Client: My target is dUTP diphosphatase: MADEAIYVHLLGSWAIMPQQQGFSNLYVLFSPENFVIPPRGVLLVSLQLSMDIPQGYLGRLFSLSDMNVRGVFVGAQDIQPSTWWEMSVVLFNHSDEFFYGFRGQPVACLLLERVIYPCLHRASLV

My starting design is a 64-residue minibinder: SESEEEKEFRELGKDIEKEYRKAMKDGDDETAVEAIKQLQSPHSKNPVVIYDPNLGKFRVLKLN

The two are predicted to dock like this:
Amino acid sequence: MADEAIYVHLLGSWAIMPQQQGFSNLYVLFSPENFVIPPRGVLLVSLQLSMDIPQGYLGRLFSLSDMNVRGVFVGAQDIQPSTWWEMSVVLFNHSDEFFYGFRGQPVACLLLERVIYPCLHRASLV
Amino acid sequence: SESEEEKEFRELGKDIEKEYRKAMKDGDDETAVEAIKQLQSPHSKNPVVIYDPNLGKFRVLKLN
Repeated sequence: MADEAIYVHLLGSWAIMPQQQGFSNLYVLFSPENFVIPPRGVLLVSLQLSMDIPQGYLGRLFSLSDMNVRGVFVGAQDIQPSTWWEMSVVLFNHSDEFFYGFRGQPVACLLLERVIYPCLHRASLV
Repeated sequence: SESEEEKEFRELGKDIEKEYRKAMKDGDDETAVEAIKQLQSPHSKNPVVIYDPNLGKFRVLKLN
């Protein structure tokens, strides 16, 4: 348990290391580049990194409240262990204004949760 | 609350916003894409998806 870690591979020179919030299971993710989301648009923001989370955990992406009040929300995304490809964050702009994001902008929070994988069984009727 | 660089980026975009809105109103996808391209980082490969009211659904604006 003390040996568990998230392994981060920076896939480009612009990538920004995620920031763990204290000693918690919350990690802030940052945009490596400036971006703009047009009104009522959706943007897939590449983080230019991959994260390999430990077995037995699931990563969930959550919206940031500072962006929520401006009408920008993160789409539902899960990160599984042994996922090696580049991470992206889906951002929805539910406003009628352009949303301007800048390099180093926090864009999502990653939450790690321990999970189980129970099999499905059909319940028996009397 | 905005930094000076953030304010400058937003101000640079005001005319481009007008161009984008006109193009979307006119259904001119090519001009809308070019306007958004002017606001993106030159290193960006991020696809942009917008709601198209004529189709009643989202579609991808291909950035080039």

Where do they meet?

Consultant: The target offers a largely nonpolar patch, including strand residues Phe35, Val36, Val42, Leu43, Leu44 and Tyr100 and loop residues Pro38, Phe98 and Phe102, with acidic Glu33 and Glu86 nearby. The binder engages it with two helices, a loop and two strands. All structures and binding outcomes here are computed, not measured.

Client: Could you check whether the binder mutations Glu17→Asp/Ile36→Glu/Val49→Ile give the target a stronger partner?

Consultant: No, a weaker one is predicted, with no reliable pose. In the starting binder, first-helix Glu17 hydrogen-bonds to target Tyr100, second-helix Ile36 rests on target Pro38, and strand residue Val49 pairs with target Val42. Aspartate may fall short, and glutamate puts charge beside a nonpolar ring, but the effects cannot be separated.

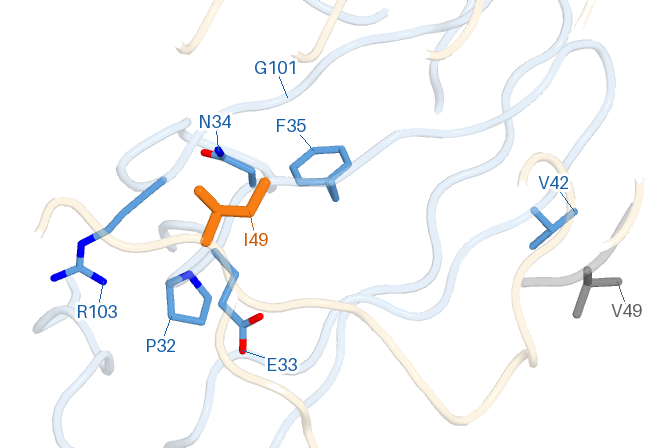
Val49→Ile laid onto the earlier pose, with target residues including Phe35 and Val42; close-ups show old side chains gray, new ones orange and the target blue. In every panel, a dashed line is a polar contact in that particular model; the discussion ignores those that don't recur across predictions.

Client: What's the binding verdict on Arg10→Leu/Ile36→Leu/Pro47→Ile?

Consultant: Favorable: stronger predicted binding, making this the best design so far. In the first helix, Arg10 sits near the target's like-charged Arg70, whereas Leu10 packs against target Tyr100 and Phe102. Strand residue Ile47 keeps proline's contact with target Leu44 and adds a backbone hydrogen bond, for which proline lacks the NH. Leu36 only grazes target Pro38. Binder Ser44 and Lys45 also gain polar contacts with target Glu33 and Glu86. Less repulsion and better strand pairing plausibly both help.

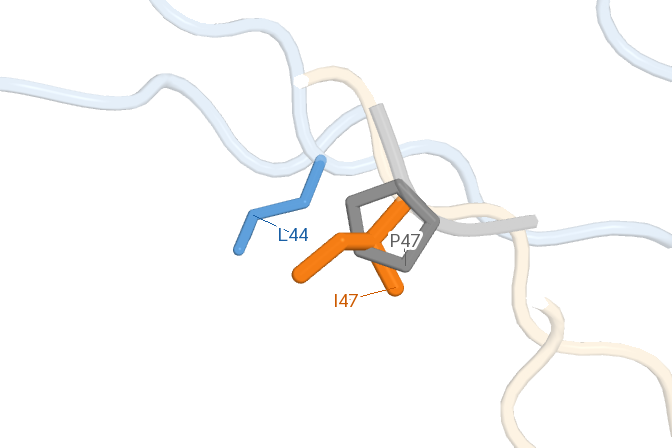
Pro47→Ile beside target Leu44.

Client: Does Gly13→Ala/Gln40→Asn disrupt association with the target?

Consultant: Yes, predicted association weakens. First-helix Gly13 makes a backbone hydrogen bond to target Tyr100; alanine packs against that residue instead, so its methyl may crowd a close approach. Loop position 40 makes only glancing contact either way, and binder Phe9 loses target Asn34 and Phe35.

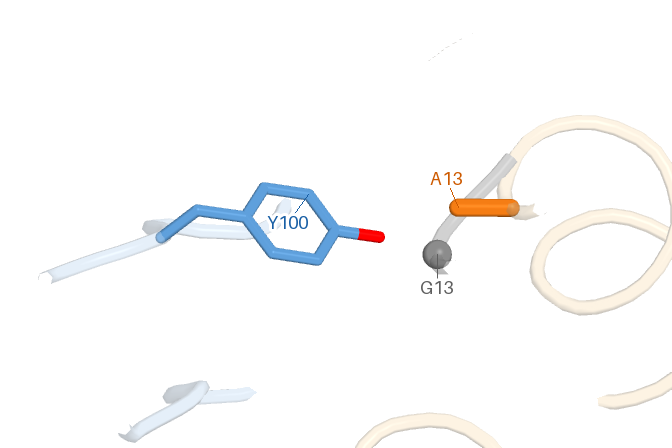
Gly13→Ala beside target Tyr100.

Client: Does Glu6→Leu/Lys14→Tyr/Lys45→Arg make a stronger partner than the best design so far?

Consultant: No, a weaker one in the model. Loop residue Arg45 preserves lysine's salt bridge to target Glu86 and adds contacts with target Glu33 and Gln48. But in the first helix, Leu6 gives up target Phe102, Tyr14 loses lysine's faint touch on target Tyr100, and Phe9 loses much of its packing. Those losses may outweigh the loop's gains.

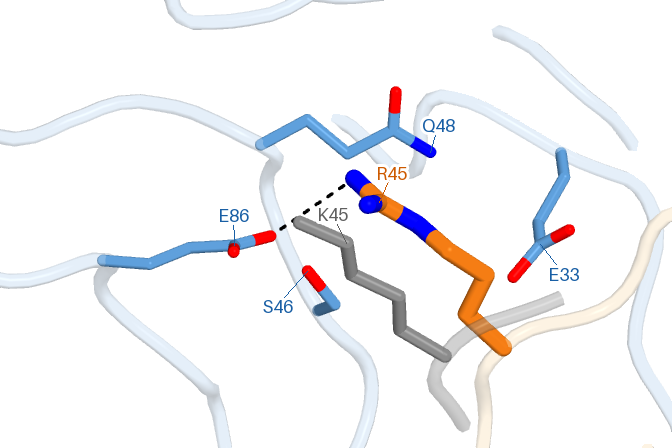
Lys45→Arg with target Glu33, Ser46, Gln48 and Glu86.

Client: What's the verdict on Phe9→Met/Arg21→Tyr/Gln40→Phe?

Consultant: Favorable: binding is expected to strengthen, and this becomes the best design so far. Where Gln40 only brushes target Asn34, Phe40 covers the target's nonpolar Phe35, Val36 and Leu43. First-helix Tyr21 trades arginine's hydrogen bond to the target Asp96 backbone for packing on target Pro39, keeping target Phe98. Flexible Met9 retains most of phenylalanine's contacts. Burying more nonpolar surface is a likely reason, though no single mutation can take the credit.

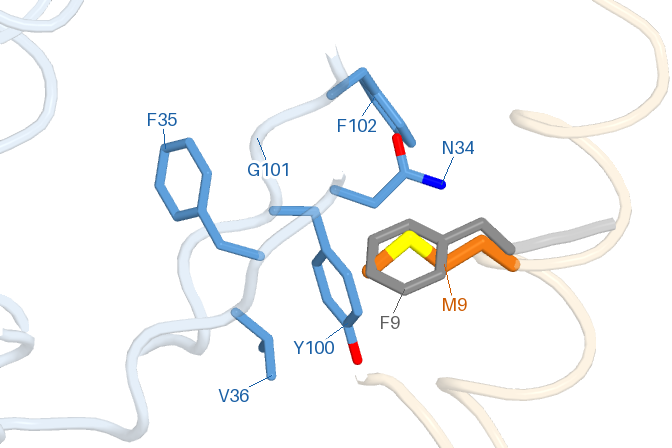
Phe9→Met with target residues including Asn34, Phe35, Tyr100 and Phe102.

Client: Is association disrupted by Glu6→Gln/Glu17→Tyr?

Consultant: Yes, severely in the prediction, which finds no dependable pose. Binder Glu6 normally lies against target Phe102. Glu17 lays its carbon chain on target Phe98 and Tyr100 while hydrogen-bonding to the latter, an arrangement a bulky ring may be unable to copy.

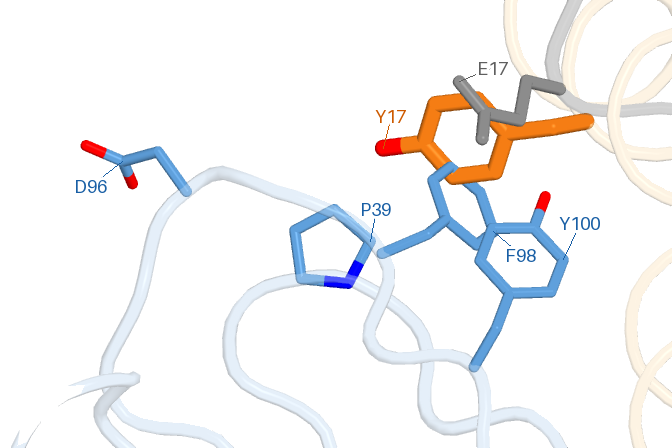
Glu17→Tyr laid onto the earlier pose, with target Pro39, Asp96, Phe98 and Tyr100.

Client: Would Glu6→Asp/Ser41→Glu/Ile50→Thr give the target a stronger partner?

Consultant: No, a far weaker one is predicted, and its placement is uncertain. Loop residue Ser41 lies just by target Glu33, so glutamate could bring repulsion. Threonine makes strand position 50 more polar where isoleucine meets target Pro38, and aspartate shortens the side chain facing target Phe102. Any of these might contribute.

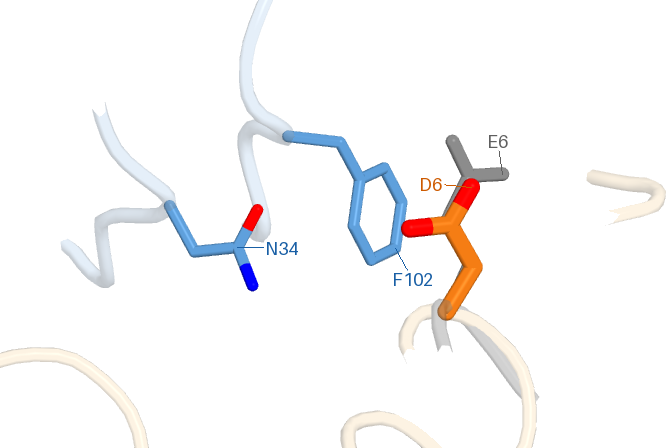
Glu6→Asp with target Asn34 and Phe102.

Client: And the binding verdict on Glu5→Asp/Val49→Pro/Phe58→Leu?

Consultant: Very unfavorable: much weaker computed binding, without a trustworthy pose. Binder Val49 pairs backbone to backbone with target Val42, and proline, lacking an amide hydrogen and fitting strands poorly, is my main suspect. However, first-helix Glu5 also hydrogen-bonds to target Asn34, and second-strand Phe58 skims target Val42.

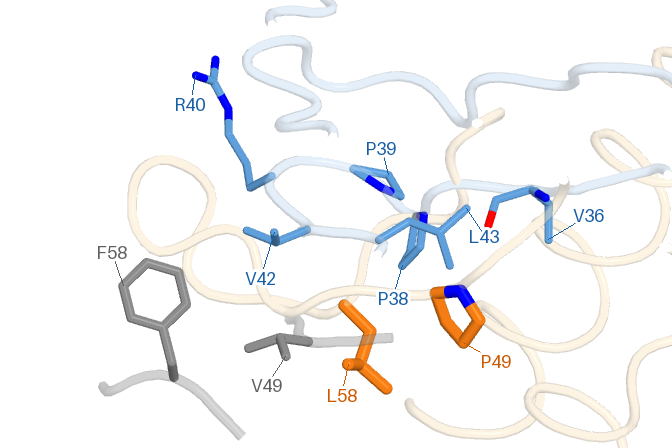
Val49→Pro/Phe58→Leu laid onto the earlier pose, with target residues including Pro38, Val42 and Leu43.

Client: Does Glu6→Val/Glu17→Met/Phe58→Leu disrupt association?

Consultant: Yes, heavily, according to the model, and no convincing pose emerges. Methionine has the reach of binder Glu17 but cannot match its hydrogen bond to target Tyr100. Valine, a poor helix former, replaces the residue against target Phe102, and Leu58 shrinks a marginal contact residue, so the blame stays shared.

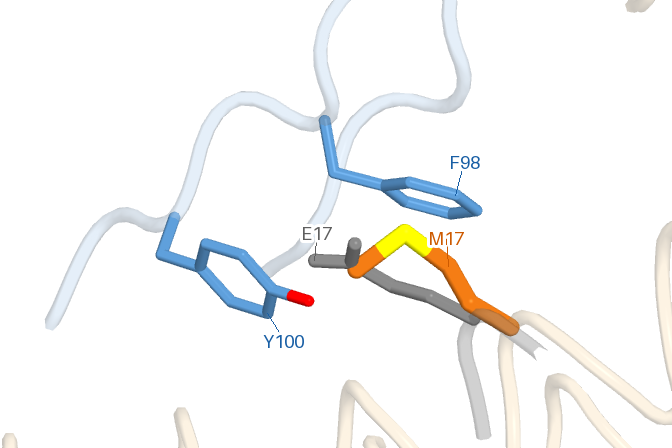
Glu17→Met with target Phe98 and Tyr100.

Client: Could you check whether Phe58→Tyr/Leu61→Phe makes a stronger partner?

Consultant: Yes, a stronger one is predicted, and it is now the best design so far. Both positions are in the binder's second strand. Tyr58 loses phenylalanine's faint contact with target Val42, and position 61 has no lasting target contact before or after. The contacts don't explain this gain.

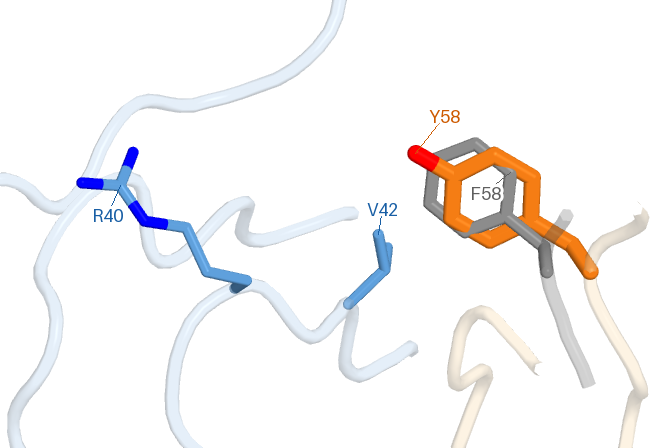
Phe58→Tyr with target Arg40 and Val42.

Client: What's the verdict on Tyr21→His/Val48→Arg?

Consultant: Strongly unfavorable: far weaker predicted binding. The smaller His21 keeps target Phe98 but loses target Pro39. In the first strand, Arg48 still touches target Pro38, but brings charge to a nonpolar spot that valine fits naturally. Binder Met9 also loses target Phe35. Poorer nonpolar coverage may be responsible.

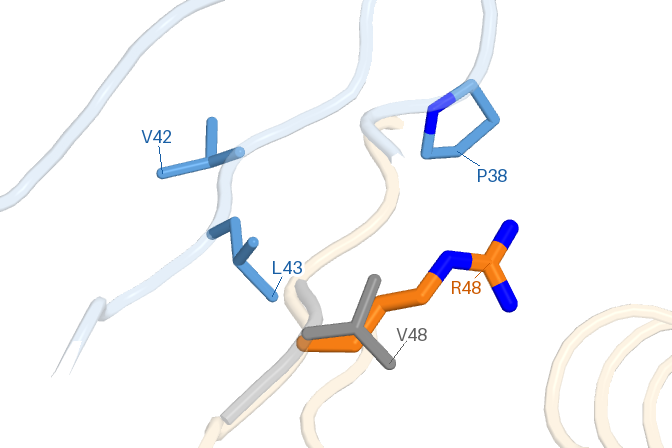
Val48→Arg with target Pro38, Val42 and Leu43.

Client: Does Glu6→Gln/Asp15→Pro/Val33→Ala disrupt association?

Consultant: Yes, modelled association is far weaker. Gln6 still rests on target Phe102, and binder positions 15 and 33 have no steady hold on the target either way. I suspect the fold: proline can break the first helix, and alanine may loosen packing around the second.

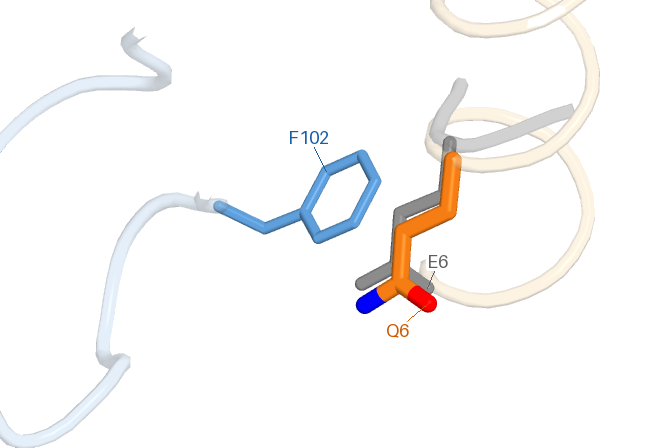
Glu6→Gln beside target Phe102.

Client: Does the target get a stronger partner from Glu6→Gln/Lys7→Arg/Asp52→Asn?

Consultant: No, a roughly equivalent one is predicted, so these are not kept. Gln6 preserves the contact with target Phe102, while helix position 7 and strand position 52 stay off the interface, though binder Tyr21 slips from target Pro39. Glutamine seems tolerable at position 6, which points toward its companion mutations in the earlier Gln6 variants.

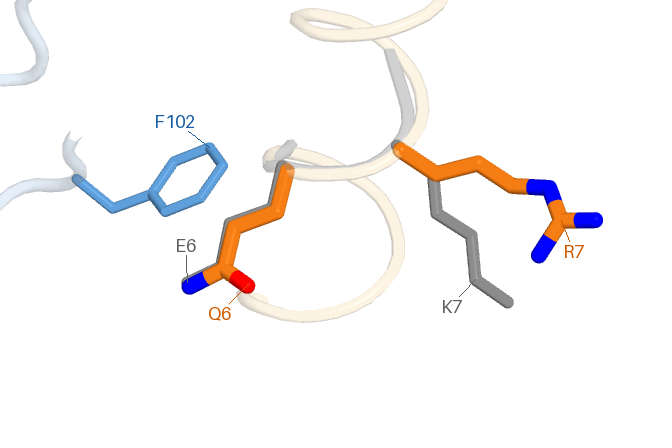
Glu6→Gln/Lys7→Arg with target Phe102.

Client: What's the binding verdict on Leu36→Phe/Ile50→Met?

Consultant: Very unfavorable: binding is expected to fall sharply. Binder Leu36 by now packs on target Pro38 and Phe98, and phenylalanine adds target Val36. Met50 also presses on target Pro38, which isoleucine only skims. Yet first-helix Tyr20 loses that same proline, suggesting the new side chains crowd it out.

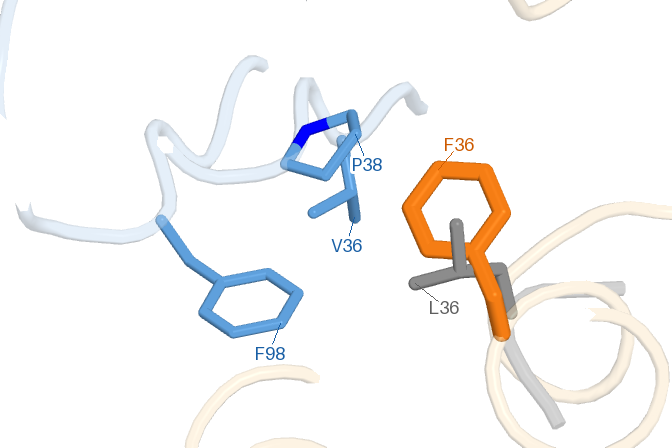
Leu36→Phe with target Val36, Pro38 and Phe98.

Client: Is association disrupted by Ala35→Leu/Asn46→Ser?

Consultant: No, predicted association is essentially unaffected, and the best design so far stands. Second-helix position 35 makes no consistent target contact with either residue. In the first strand, Ser46 exchanges asparagine's hydrogen bond to the backbone of target Ser46 for one to target Glu33, perhaps an even trade.

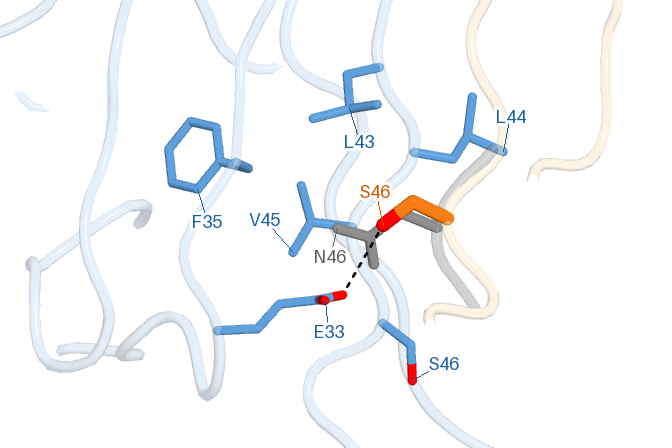
Binder Asn46→Ser with target residues including Glu33, Leu44 and Ser46.

Client: Would Glu5→Leu/Glu6→Asp/Phe40→His make a stronger partner?

Consultant: No, a weaker one is computed. His40 keeps target Phe35 and Val36, even hydrogen-bonding to the latter's backbone, but loses target Leu43. Leu5 drops a slight contact with target Asn34, while Asp6 still meets target Phe102. The new hydrogen bond may not repay the lost nonpolar packing.

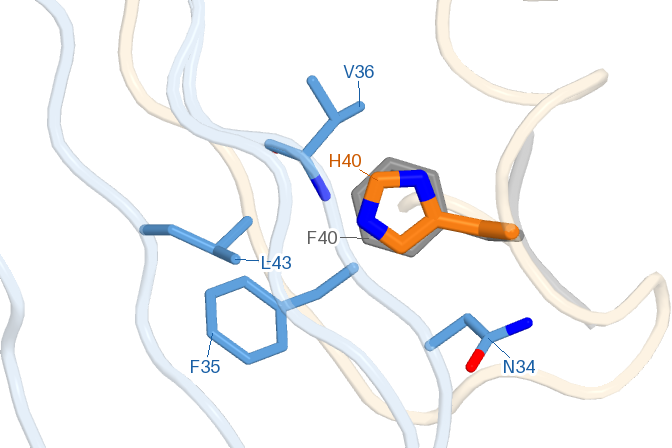
Phe40→His with target Asn34, Phe35, Val36 and Leu43.

Client: What's the verdict on Glu17→Ile/Asn46→Ile?

Consultant: Strongly unfavorable: much weaker predicted binding, with no credible pose. Isoleucine side chains can supply neither Glu17's hydrogen bond to target Tyr100 nor Asn46's to the target Ser46 backbone. Losing these polar anchors is a plausible cause.

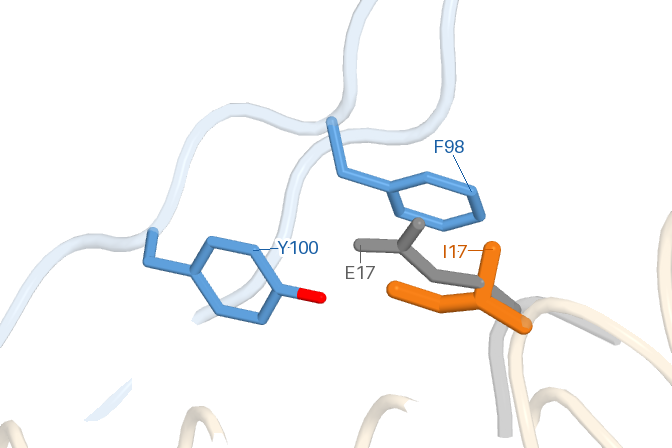
Glu17→Ile with target Phe98 and Tyr100.

Client: Which design is best overall?

Consultant: The one carrying Phe9→Met/Arg10→Leu/Arg21→Tyr/Ile36→Leu/Gln40→Phe/Pro47→Ile/Phe58→Tyr/Leu61→Phe. It is predicted to bind far better than the start, with a confidently modelled interface.

Its sequence is: SESEEEKEMLELGKDIEKEYYKAMKDGDDETAVEALKQLFSPHSKNIVVIYDPNLGKYRVFKLN

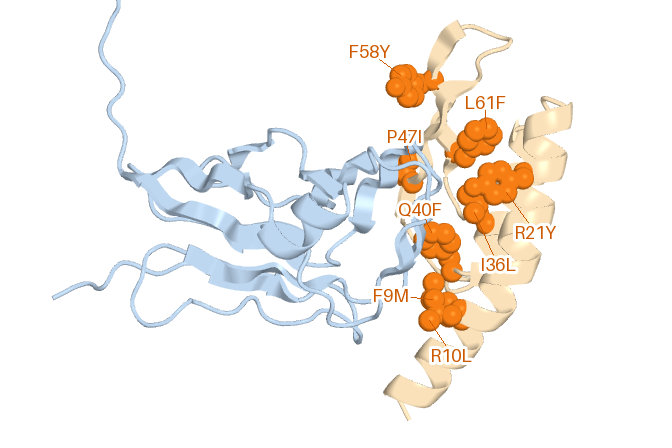
The final complex, with the target pale blue, the binder pale orange and side chains that differ from the start as orange spheres.

Client: So what does this target want from a binder?

Consultant: The predictions favor nonpolar coverage held in place by a few polar contacts. Along the first helix, that means binder Met9 and Leu10 against target Tyr100 and Phe102, tiny Gly13 close to target Tyr100, and aromatic Tyr20 and Tyr21 over target Pro38, Pro39 and Phe98. Binder Glu17 appears to anchor this helix: every variant replacing it loses a reliable pose, although each carries other mutations too.

They also favor moderately sized aliphatic residues at binder 36 and 48 around target Pro38, and a nonpolar ring at binder 40 over target Phe35, Val36 and Leu43. Binder Ile47 and Val49 supply strand backbones that pair with target Leu44 and Val42, while binder 44 to 46 stay polar, with a positive charge at 45 facing target Glu86.

They argue against proline in the first helix or pairing strand, like charges near target Arg70 or Glu33, and charge or extra bulk around target Pro38. Since most mutations come in groups, each of these preferences remains an inference.